The target is a DUF5678 domain-containing protein from unclassified Caudoviricetes, possibly a single domain of it.

Target sequence: METIFKKERAYFEKKLPEFLKDHRNQIVAIEDEHVIGFFQSMDEALENLIYEMHKKPGTFIVQKVIPLEEELAVVTRVHF

Starting nanobody, numbered sequentially along the chain: QVQLQESGGGLVQAGGSLRLSCAASGSTSSIRIMGWYRQAPGKQRELLASISSGGRTLYADSVKDRFTISRDNAKNTVYLQINSLKPEDTAVYYCNSLSFGPGGRLEEYWGQGTQVTVSS

Modelled complex:
């Protein structure tokens, strides 16, 4: 349960239609209610966030920019 | 799903050393960063060291001269060598992973912790 990131998750969902226009399949990083950046892979995102920008784990979310229905389909097949 | 199990804690005299281990199991290919934290009674949990899948390391300033993080990919195990121990290092030490979960989210997993107690 990621209750500490409810604000960030809601922001992602609100902005997702906009993100999908130019950033589909990219990785977005969000702190509070603003985009830190878009990245081509999870490893690129983490290298930038943690080692270059010195962001602390637990202060941001990182998520692939895909339609919600696509995310749900993957989770329901794998989760359990 | 990633499970983490710490070991190697115990009672040690000041000036001594311990090597903590964190064995990962489950979806270990999803792990991108593993890290060590500690929490002393009445204090906030603090990051001590992390190591990325590419081998890049990061240390808290308070421990960078005494602690070393390393990994053994064949065993899916990360180590924290803790040297020149002081009573102030007494804490529960936790292993943590940042993993790329299904659905494309970064997920965080924690071990149960291992107690390190440093006597003066």
């Amino acid at each position: 349960m990621e209750t500490i990131f409810k604000k960030e998750r809601a922001y992602f969902e609100k902005k997702l239609p906009e993100f999908l226009k130019d950033h589909r399949n990219q990785i977005v990083a969000i702190e509070d209610e603003h985009v830190i950046g878009f990245f081509q892979s999870m490893d690129e995102a983490l290298e930038n966030l943690i080692y270059e920008m010195h962001k602390k784990p637990g202060t941001f979310i990182v998520q692939k920019v895909i339609p919600l229905e696509e995310e749900l389909a993957v989770v329901t097949r794998v989760h359990f | 799903q990633v499970q983490l199990q710490e070991s190697g804690g115990g009672l040690v005299q000041a000036g001594g050393s311990l090597r903590l281990s964190c064995a990962a199991s489950g979806s270990t290919s999803s792990i991108r960063i593993m890290g060590w934290y500690r929490q002393a009674p009445g204090k906030q949990r603090e990051l001590l060291a992390s190591i990325s899948s590419g081998g890049r390391t990061l240390y808290a300033d308070s421990v960078k001269d005494r602690f070393t993080i390393s990994r053994d990919n064949a065993k899916n195990t990360v180590y924290l060598q803790i040297n020149s121990l002081k009573p102030e290092d007494t804490a529960v030490y936790y292993c943590n992973s940042l993993s790329f979960g299904p659905g494309g989210r970064l997920e965080e997993y924690w071990g149960q912790g291992t107690q390190v107690t440093v006597s003066s």

All structures and effects described here are computed, with each predicted complex assessed at its interface, and none is measured.

Arg56Leu, in the binder's CDR2, makes the design far less likely to bind, by the model. Arg56 forms salt bridges with target Glu47 and Glu52, lies against target Tyr51 and makes a backbone hydrogen bond with it. With leucine, no reliable complex is predicted. Leucine could still cover a ring but cannot pair with carboxylates, so this acidic helix probably calls for a long, positive side chain. The starting sequence remains the baseline.

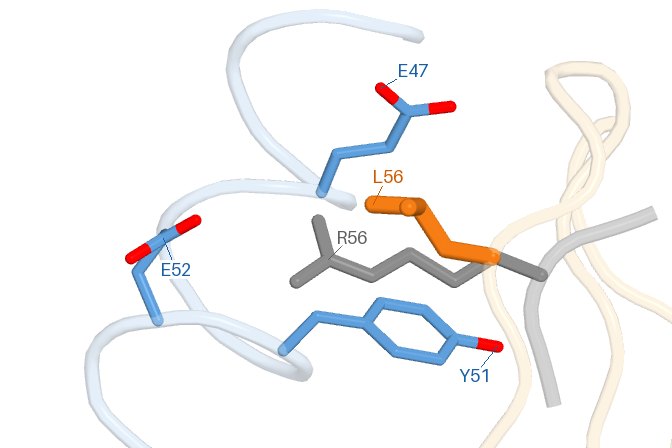
Arg56Leu near target Glu47, Tyr51 and Glu52, with the old side chain in gray, the new one in orange and target residues in blue. Only one of the repeated predictions is pictured each time, with dashes for its possible hydrogen bonds; some don't hold up in repeat predictions, and the text doesn't count them.

With Phe100Met/Arg105Lys in CDR3, predicted binding is essentially unchanged. Methionine takes over phenylalanine's contact with target Met42. Lysine, like arginine, forms a salt bridge with target Glu71 and rests on target Gln63; it no longer leans on target Arg9, though the two positive charges remain close. Both replacements preserve the character of the original residue, which likely explains the tie. Neither is kept.

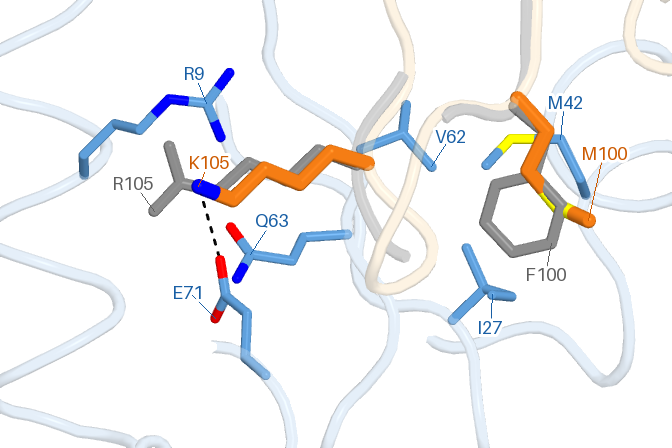
Phe100Met/Arg105Lys, with target Arg9, Met42, Gln63 and Glu71 among the residues drawn.

Gly104Pro, also in CDR3, ranks better. The main-chain hydrogen bond between position 104 and target Lys64 survives, and the proline ring adds contacts with target Ile66 and Glu71. Elsewhere, binder Tyr37 comes to rest on target Pro57. Proline supplies nonpolar surface where glycine has none, and its restricted backbone may also hold the loop in a shape suited to the target strand. This design becomes the baseline.

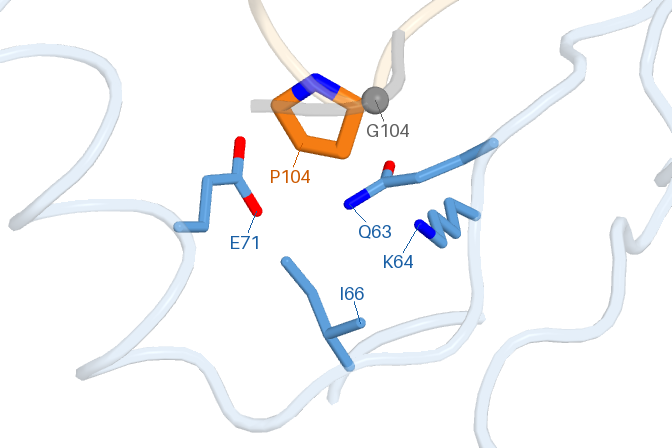
Gly104Pro beside target Gln63, Lys64, Ile66 and Glu71.

Leu106Ile is strongly disfavored by the calculation. In the baseline, this CDR3 leucine nestles against target Met42, Leu46 and Val62, while its main chain hydrogen-bonds to that of Val62. The isoleucine design has no dependable placement on the target. Since the two side chains match in size and are similarly hydrophobic, shape is the likely issue: isoleucine branches next to the backbone, which could disturb the fit.

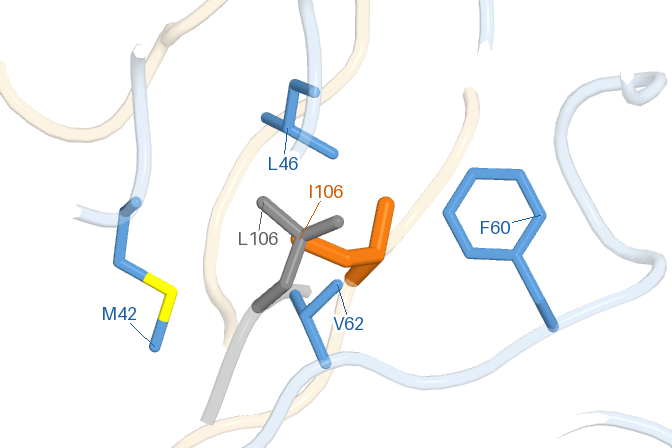
Leu106Ile among target Met42, Leu46, Phe60 and Val62.

The same replacement at another CDR3 position, Leu98Ile, ranks much worse. Leu98 sits against Pro57 in a target loop, and with isoleucine the model cannot settle on a complex. That modest contact does not by itself explain so large an effect, although the result suggests that the exact shape of the side chain matters here too.

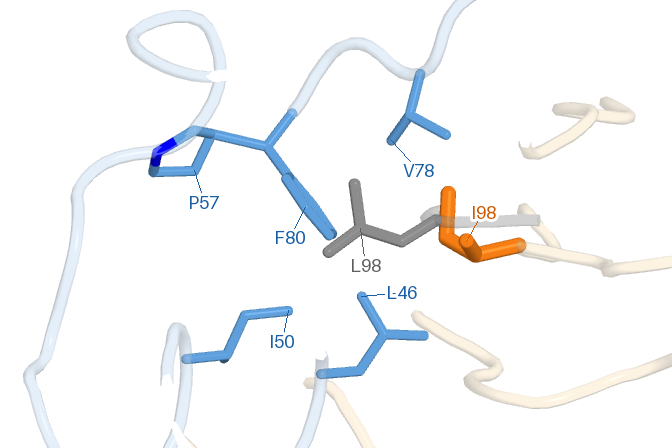
Leu98Ile with target Leu46, Ile50 and Pro57 among the surrounding residues.

Predicted binding is reduced for Leu98Val/Glu108Gln. Valine contacts target Leu46 in place of Pro57. At CDR3 position 108, glutamate's hydrogen bond to the backbone of target Gly58 gives way to a glutamine contact with target Phe5. Binder Ser52 also loses its backbone hydrogen bond with target Tyr51. The cost cannot be assigned to either replacement. Valine branches as isoleucine does, yet this design still docks, so branching alone is an incomplete explanation at position 98.

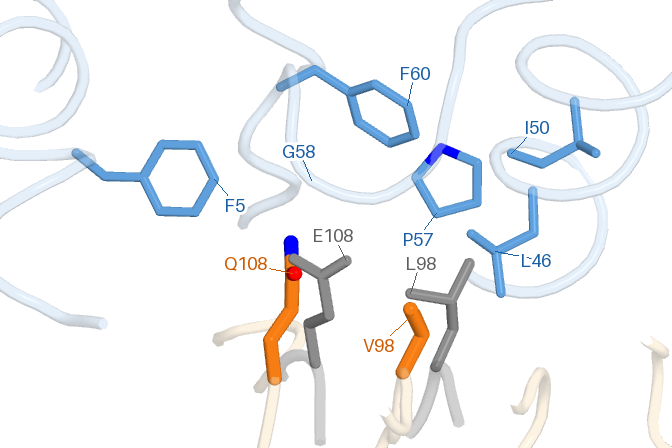
Leu98Val/Glu108Gln near target Phe5, Leu46, Pro57 and Gly58.

Leu106Phe is far less likely to bind, by the model, which finds no convincing arrangement of the two proteins. Phenylalanine keeps the position hydrophobic, but puts a broad, rigid ring where leucine meets target Met42, Leu46 and Val62. The ring may be too bulky to fit while the main chain stays paired with Val62.

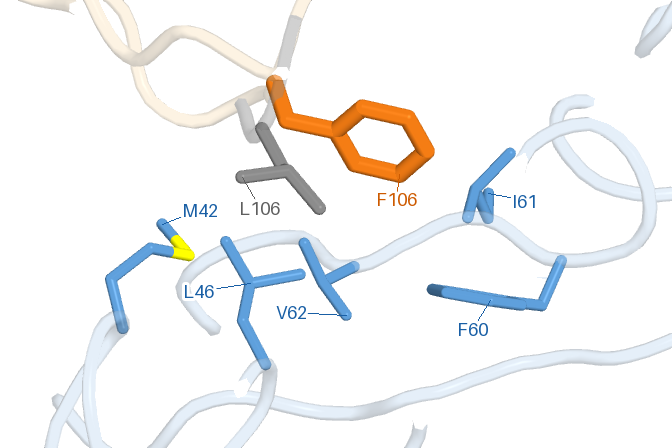
Leu106Phe against target Met42, Leu46, Phe60 and Val62.

The calculation heavily disfavors Leu98Ala/Arg105Ile, and no trustworthy complex emerges. Alanine removes most of the side chain that meets target Pro57. Isoleucine removes the charge that pairs with target Glu71, along with much of the length that reaches target Arg9 and Gln63. Either loss could be responsible, and this design does not separate them.

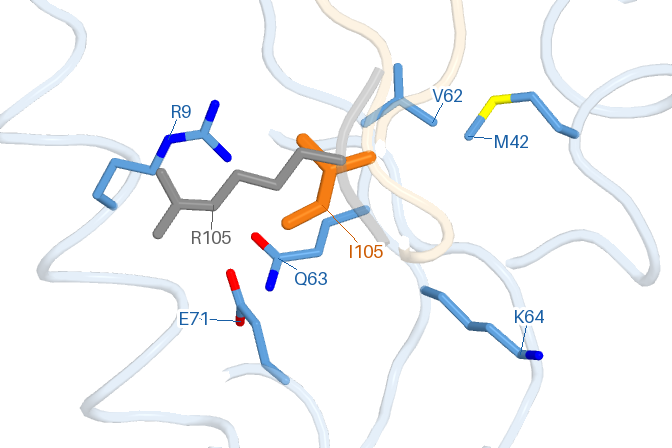
Arg105Ile, with the variant laid onto the earlier design's pose, near target Arg9, Gln63 and Glu71.

Arg105Asn on its own sharply reduces predicted binding, leaving the binder's placement uncertain. A neutral residue should relieve any repulsion between Arg105 and target Arg9, but asparagine is short and cannot form the salt bridge with target Glu71. Taken with the tolerated lysine design, this suggests that reach and positive charge are worth more here than avoiding the neighboring like charge.

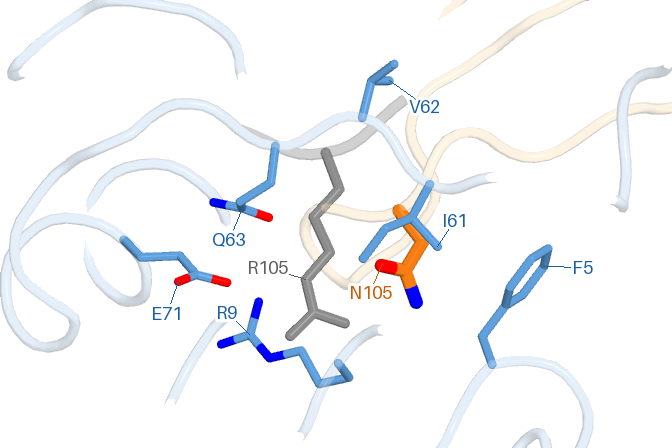
Arg105Asn near target Arg9, Val62, Gln63 and Glu71.

Glu108His ranks about level with the baseline. Histidine keeps the hydrogen bond to the backbone of target Gly58, adds one to the backbone of target Phe60, and lies against target Phe5, Pro57 and Phe60. Binder Asn96 and Trp110 also reach target Pro57, and binder Leu58 meets target Ile50. The contacts do not explain why this fuller interface brings no predicted gain, and the replacement is not carried forward.

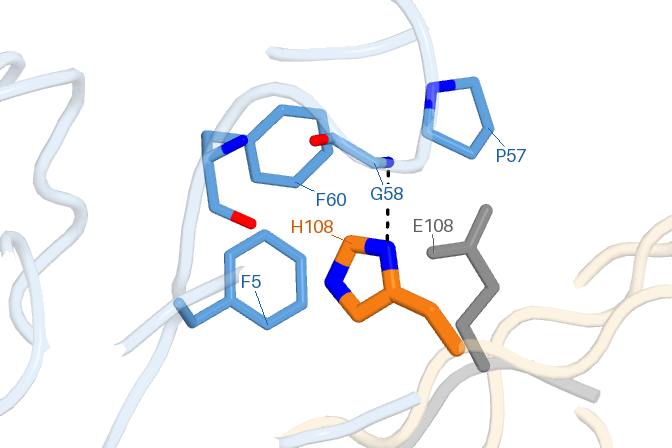
Glu108His beside target Phe5, Pro57, Gly58 and Phe60.

Leu106Tyr ranks far worse, without a credible predicted complex. Tyrosine brings a large ring and a polar hydroxyl to the nonpolar patch formed by target Met42, Leu46 and Val62. The hydroxyl need not be the cause, as phenylalanine fares similarly. With isoleucine also disfavored, the simplest inference is that this site fits leucine's particular shape.

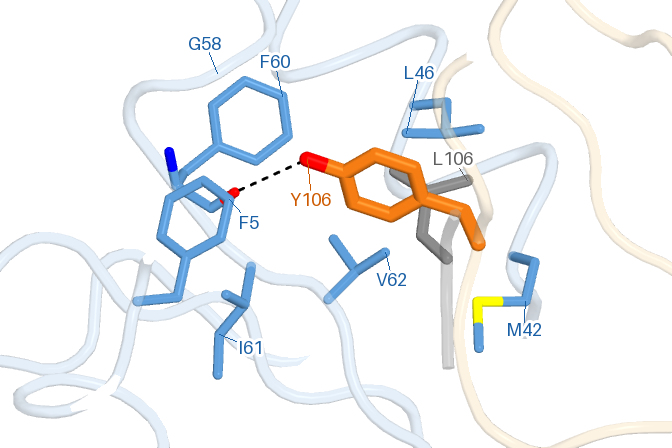
Leu106Tyr, with target Met42, Leu46, Phe60 and Val62 among the residues drawn.

Arg105Trp/Glu108Gln is disfavored by the calculation. The binder docks in a somewhat different position, with tryptophan against target Phe5 and Ile61 and no salt bridge to target Glu71. Glutamine only grazes target Pro57 and lacks glutamate's hydrogen bond to target Gly58. Binder Ser52 and Ser53 gain hydrogen bonds to target Glu47 and Asp43, respectively, but the Arg56 salt bridge to Glu47 goes, as do the contacts of binder Ile33 with target Leu46 and binder Tyr37 with target Pro57. Tryptophan's new nonpolar contacts may help retain a complex, though the pair apparently gives up more than it gains.

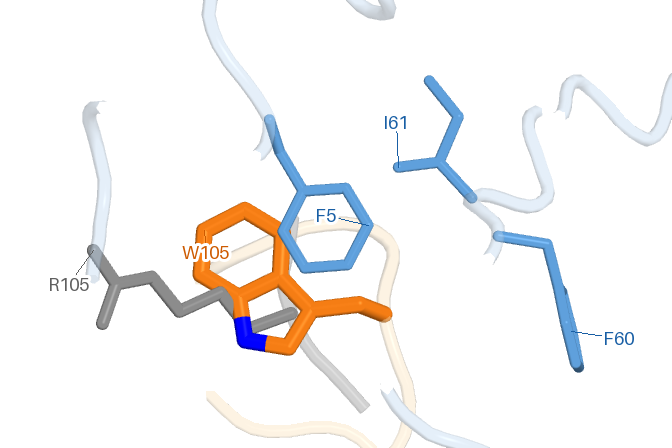
Arg105Trp, with the old binder laid onto the new pose, near target Phe5, Phe60 and Ile61.

For Pro102Ser/Arg105Ser, predicted binding is greatly reduced, and the model offers no firm binding mode. Pro102, in CDR3, touches target Val78 in the starting complex, and serine probably leaves the loop more flexible. Serine at 105 lacks the length and charge to pair with target Glu71. Given the asparagine result, that loss could be enough, so little can be concluded about position 102.

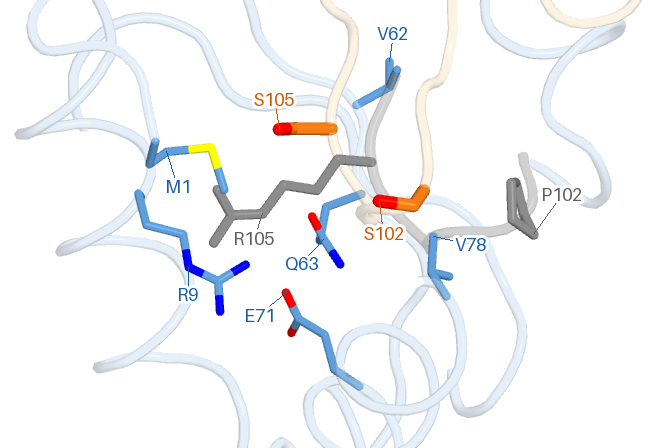
Pro102Ser/Arg105Ser near target Arg9, Gln63, Glu71 and Val78.

Ser50Asn/Thr57Tyr, in CDR2, is favored by the calculation. In the baseline, binder Ser50 only brushes target Ile50 and Tyr51. The longer asparagine both hydrogen-bonds to Tyr51 and lies against it. Position 57 stays at the fringe of that same tyrosine before and after, while binder Arg56 loses its backbone hydrogen bond to it. The contacts point toward asparagine as the useful change, but neither replacement is tested alone. Both join Pro104 in the new baseline.

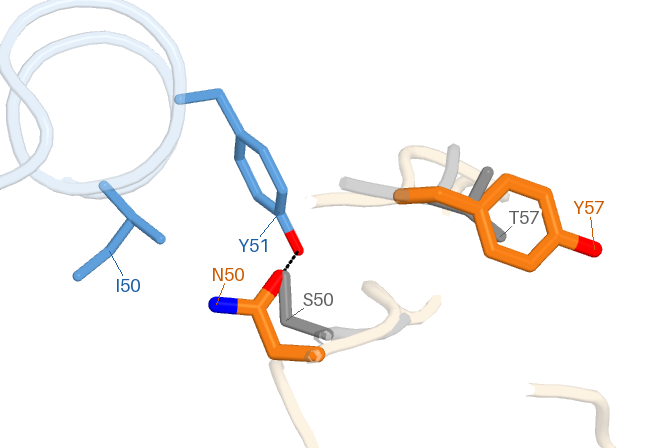
Ser50Asn/Thr57Tyr beside target Ile50 and Tyr51.

Arg32Asn/Ser53Leu improves predicted binding. In CDR1, asparagine trades arginine's salt bridge with target Asp43 for a hydrogen bond, keeps the contact with target Leu46 and adds one with target Met42. In CDR2, leucine makes a glancing contact with Asp43, where serine has no consistent partner. Binder Ser52 now hydrogen-bonds to target Glu47 and rests against it, and Arg56 lies along Glu47 without their former salt bridge. Contacts of binder Ile33 with target Tyr51 and binder Tyr37 with target Pro57 disappear. The pair may seat the loops more snugly on the helix, though credit cannot be divided. Both replacements enter the baseline.

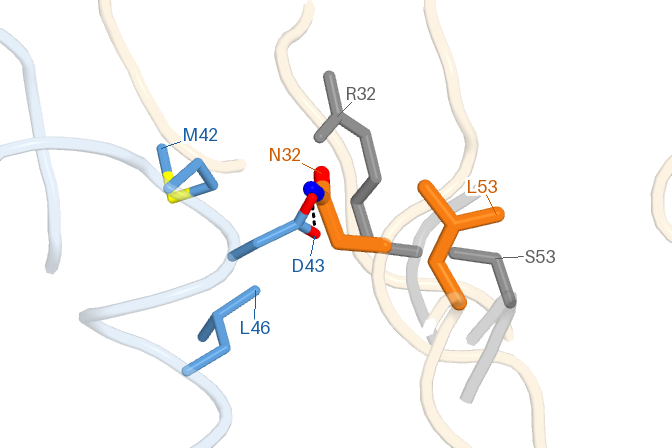
Arg32Asn/Ser53Leu along target Met42, Asp43 and Leu46.

Pro104Ile leaves the design much less likely to bind, by the model. Isoleucine keeps the main-chain hydrogen bond to target Lys64 and the contacts with target Ile66 and Glu71, and it reaches target Val74, but it no longer rests on Lys64. Binder Asn32 and Leu106 both lose touch with target Met42, and binder Ser52 no longer lies against target Glu47, although the Arg56 salt bridge to Glu47 returns. Since both glycine and isoleucine rank below proline, its value probably lies in shaping the loop as well as in supplying nonpolar surface.

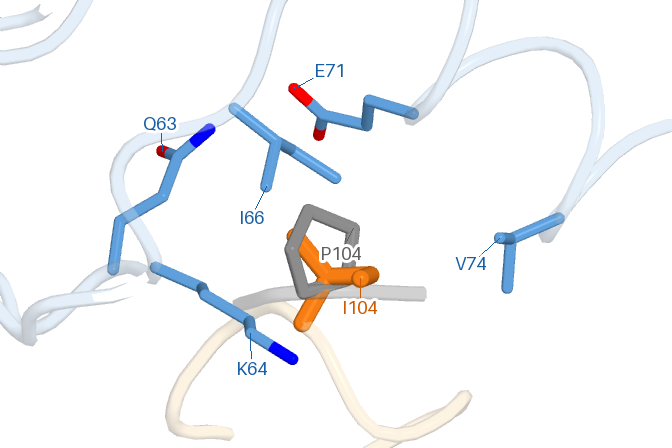
Pro104Ile with target Gln63, Lys64, Ile66, Glu71 and Val74.

Gly103Glu/Arg105Leu ranks far worse, and no well-defined complex is predicted. Binder Gly103, in CDR3, only skims target Val74, and glutamate adds bulk and negative charge to a loop that runs near target Glu71. Leucine at 105 gives up the salt bridge to that residue. The outcome fits the other designs lacking a positive charge at 105, leaving the effect of Glu103 unresolved.

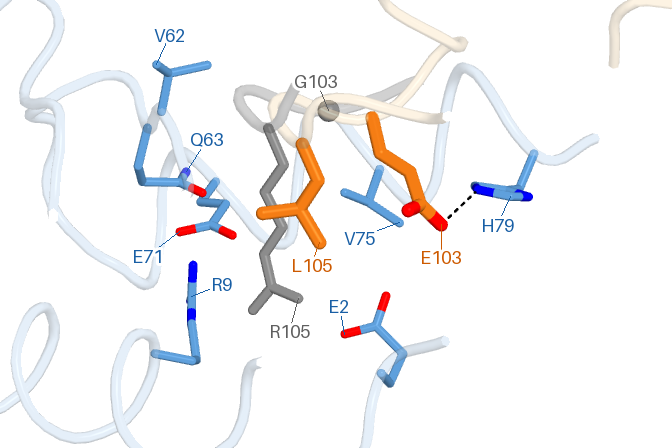
Gly103Glu/Arg105Leu, with target Arg9, Gln63, Glu71 and Val75 among the residues drawn.

The best design overall is Arg32Asn/Ser50Asn/Ser53Leu/Thr57Tyr/Gly104Pro. It ranks far better than the start, and its interface is predicted with confidence.

Final sequence: QVQLQESGGGLVQAGGSLRLSCAASGSTSSINIMGWYRQAPGKQRELLANISLGGRYLYADSVKDRFTISRDNAKNTVYLQINSLKPEDTAVYYCNSLSFGPGPRLEEYWGQGTQVTVSS

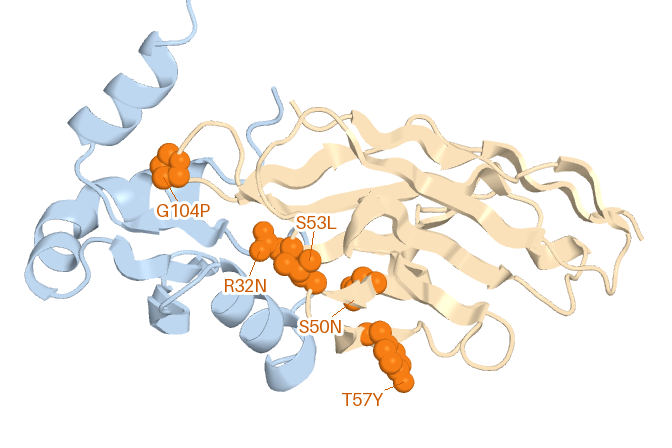
The whole final complex, with the target in pale blue, the binder in pale orange and side chains that differ from the start as orange spheres.

Against this target, the predictions favor a CDR3 that pairs its main chain with target Val62 and Lys64. They favor proline at binder position 104, a long, positive side chain at 105 to meet target Glu71, and leucine at 106 for the patch of target Met42, Leu46 and Val62. Leucine is also preferred at 98, against target Pro57. Position 100 appears to accept phenylalanine or methionine against Met42, and 108 accepts glutamate or histidine, both of which hydrogen-bond to the target backbone.

Along the target helix from Met42 to Glu52, the predictions favor arginine at binder position 56, facing target Glu47, Tyr51 and Glu52. Compact polar residues fit around it: binder Asn32 bonds to target Asp43, Ser52 to target Glu47, and Asn50 to target Tyr51, with each asparagine supported only as part of a pair of replacements. Binder Ile33 and Leu58 add nonpolar cover.

The changes to avoid, by the model, are leucine at 56, neutral residues at 105, aromatic rings at 106, and isoleucine at 98, 104 or 106. Extra contacts alone do not reliably improve predicted binding.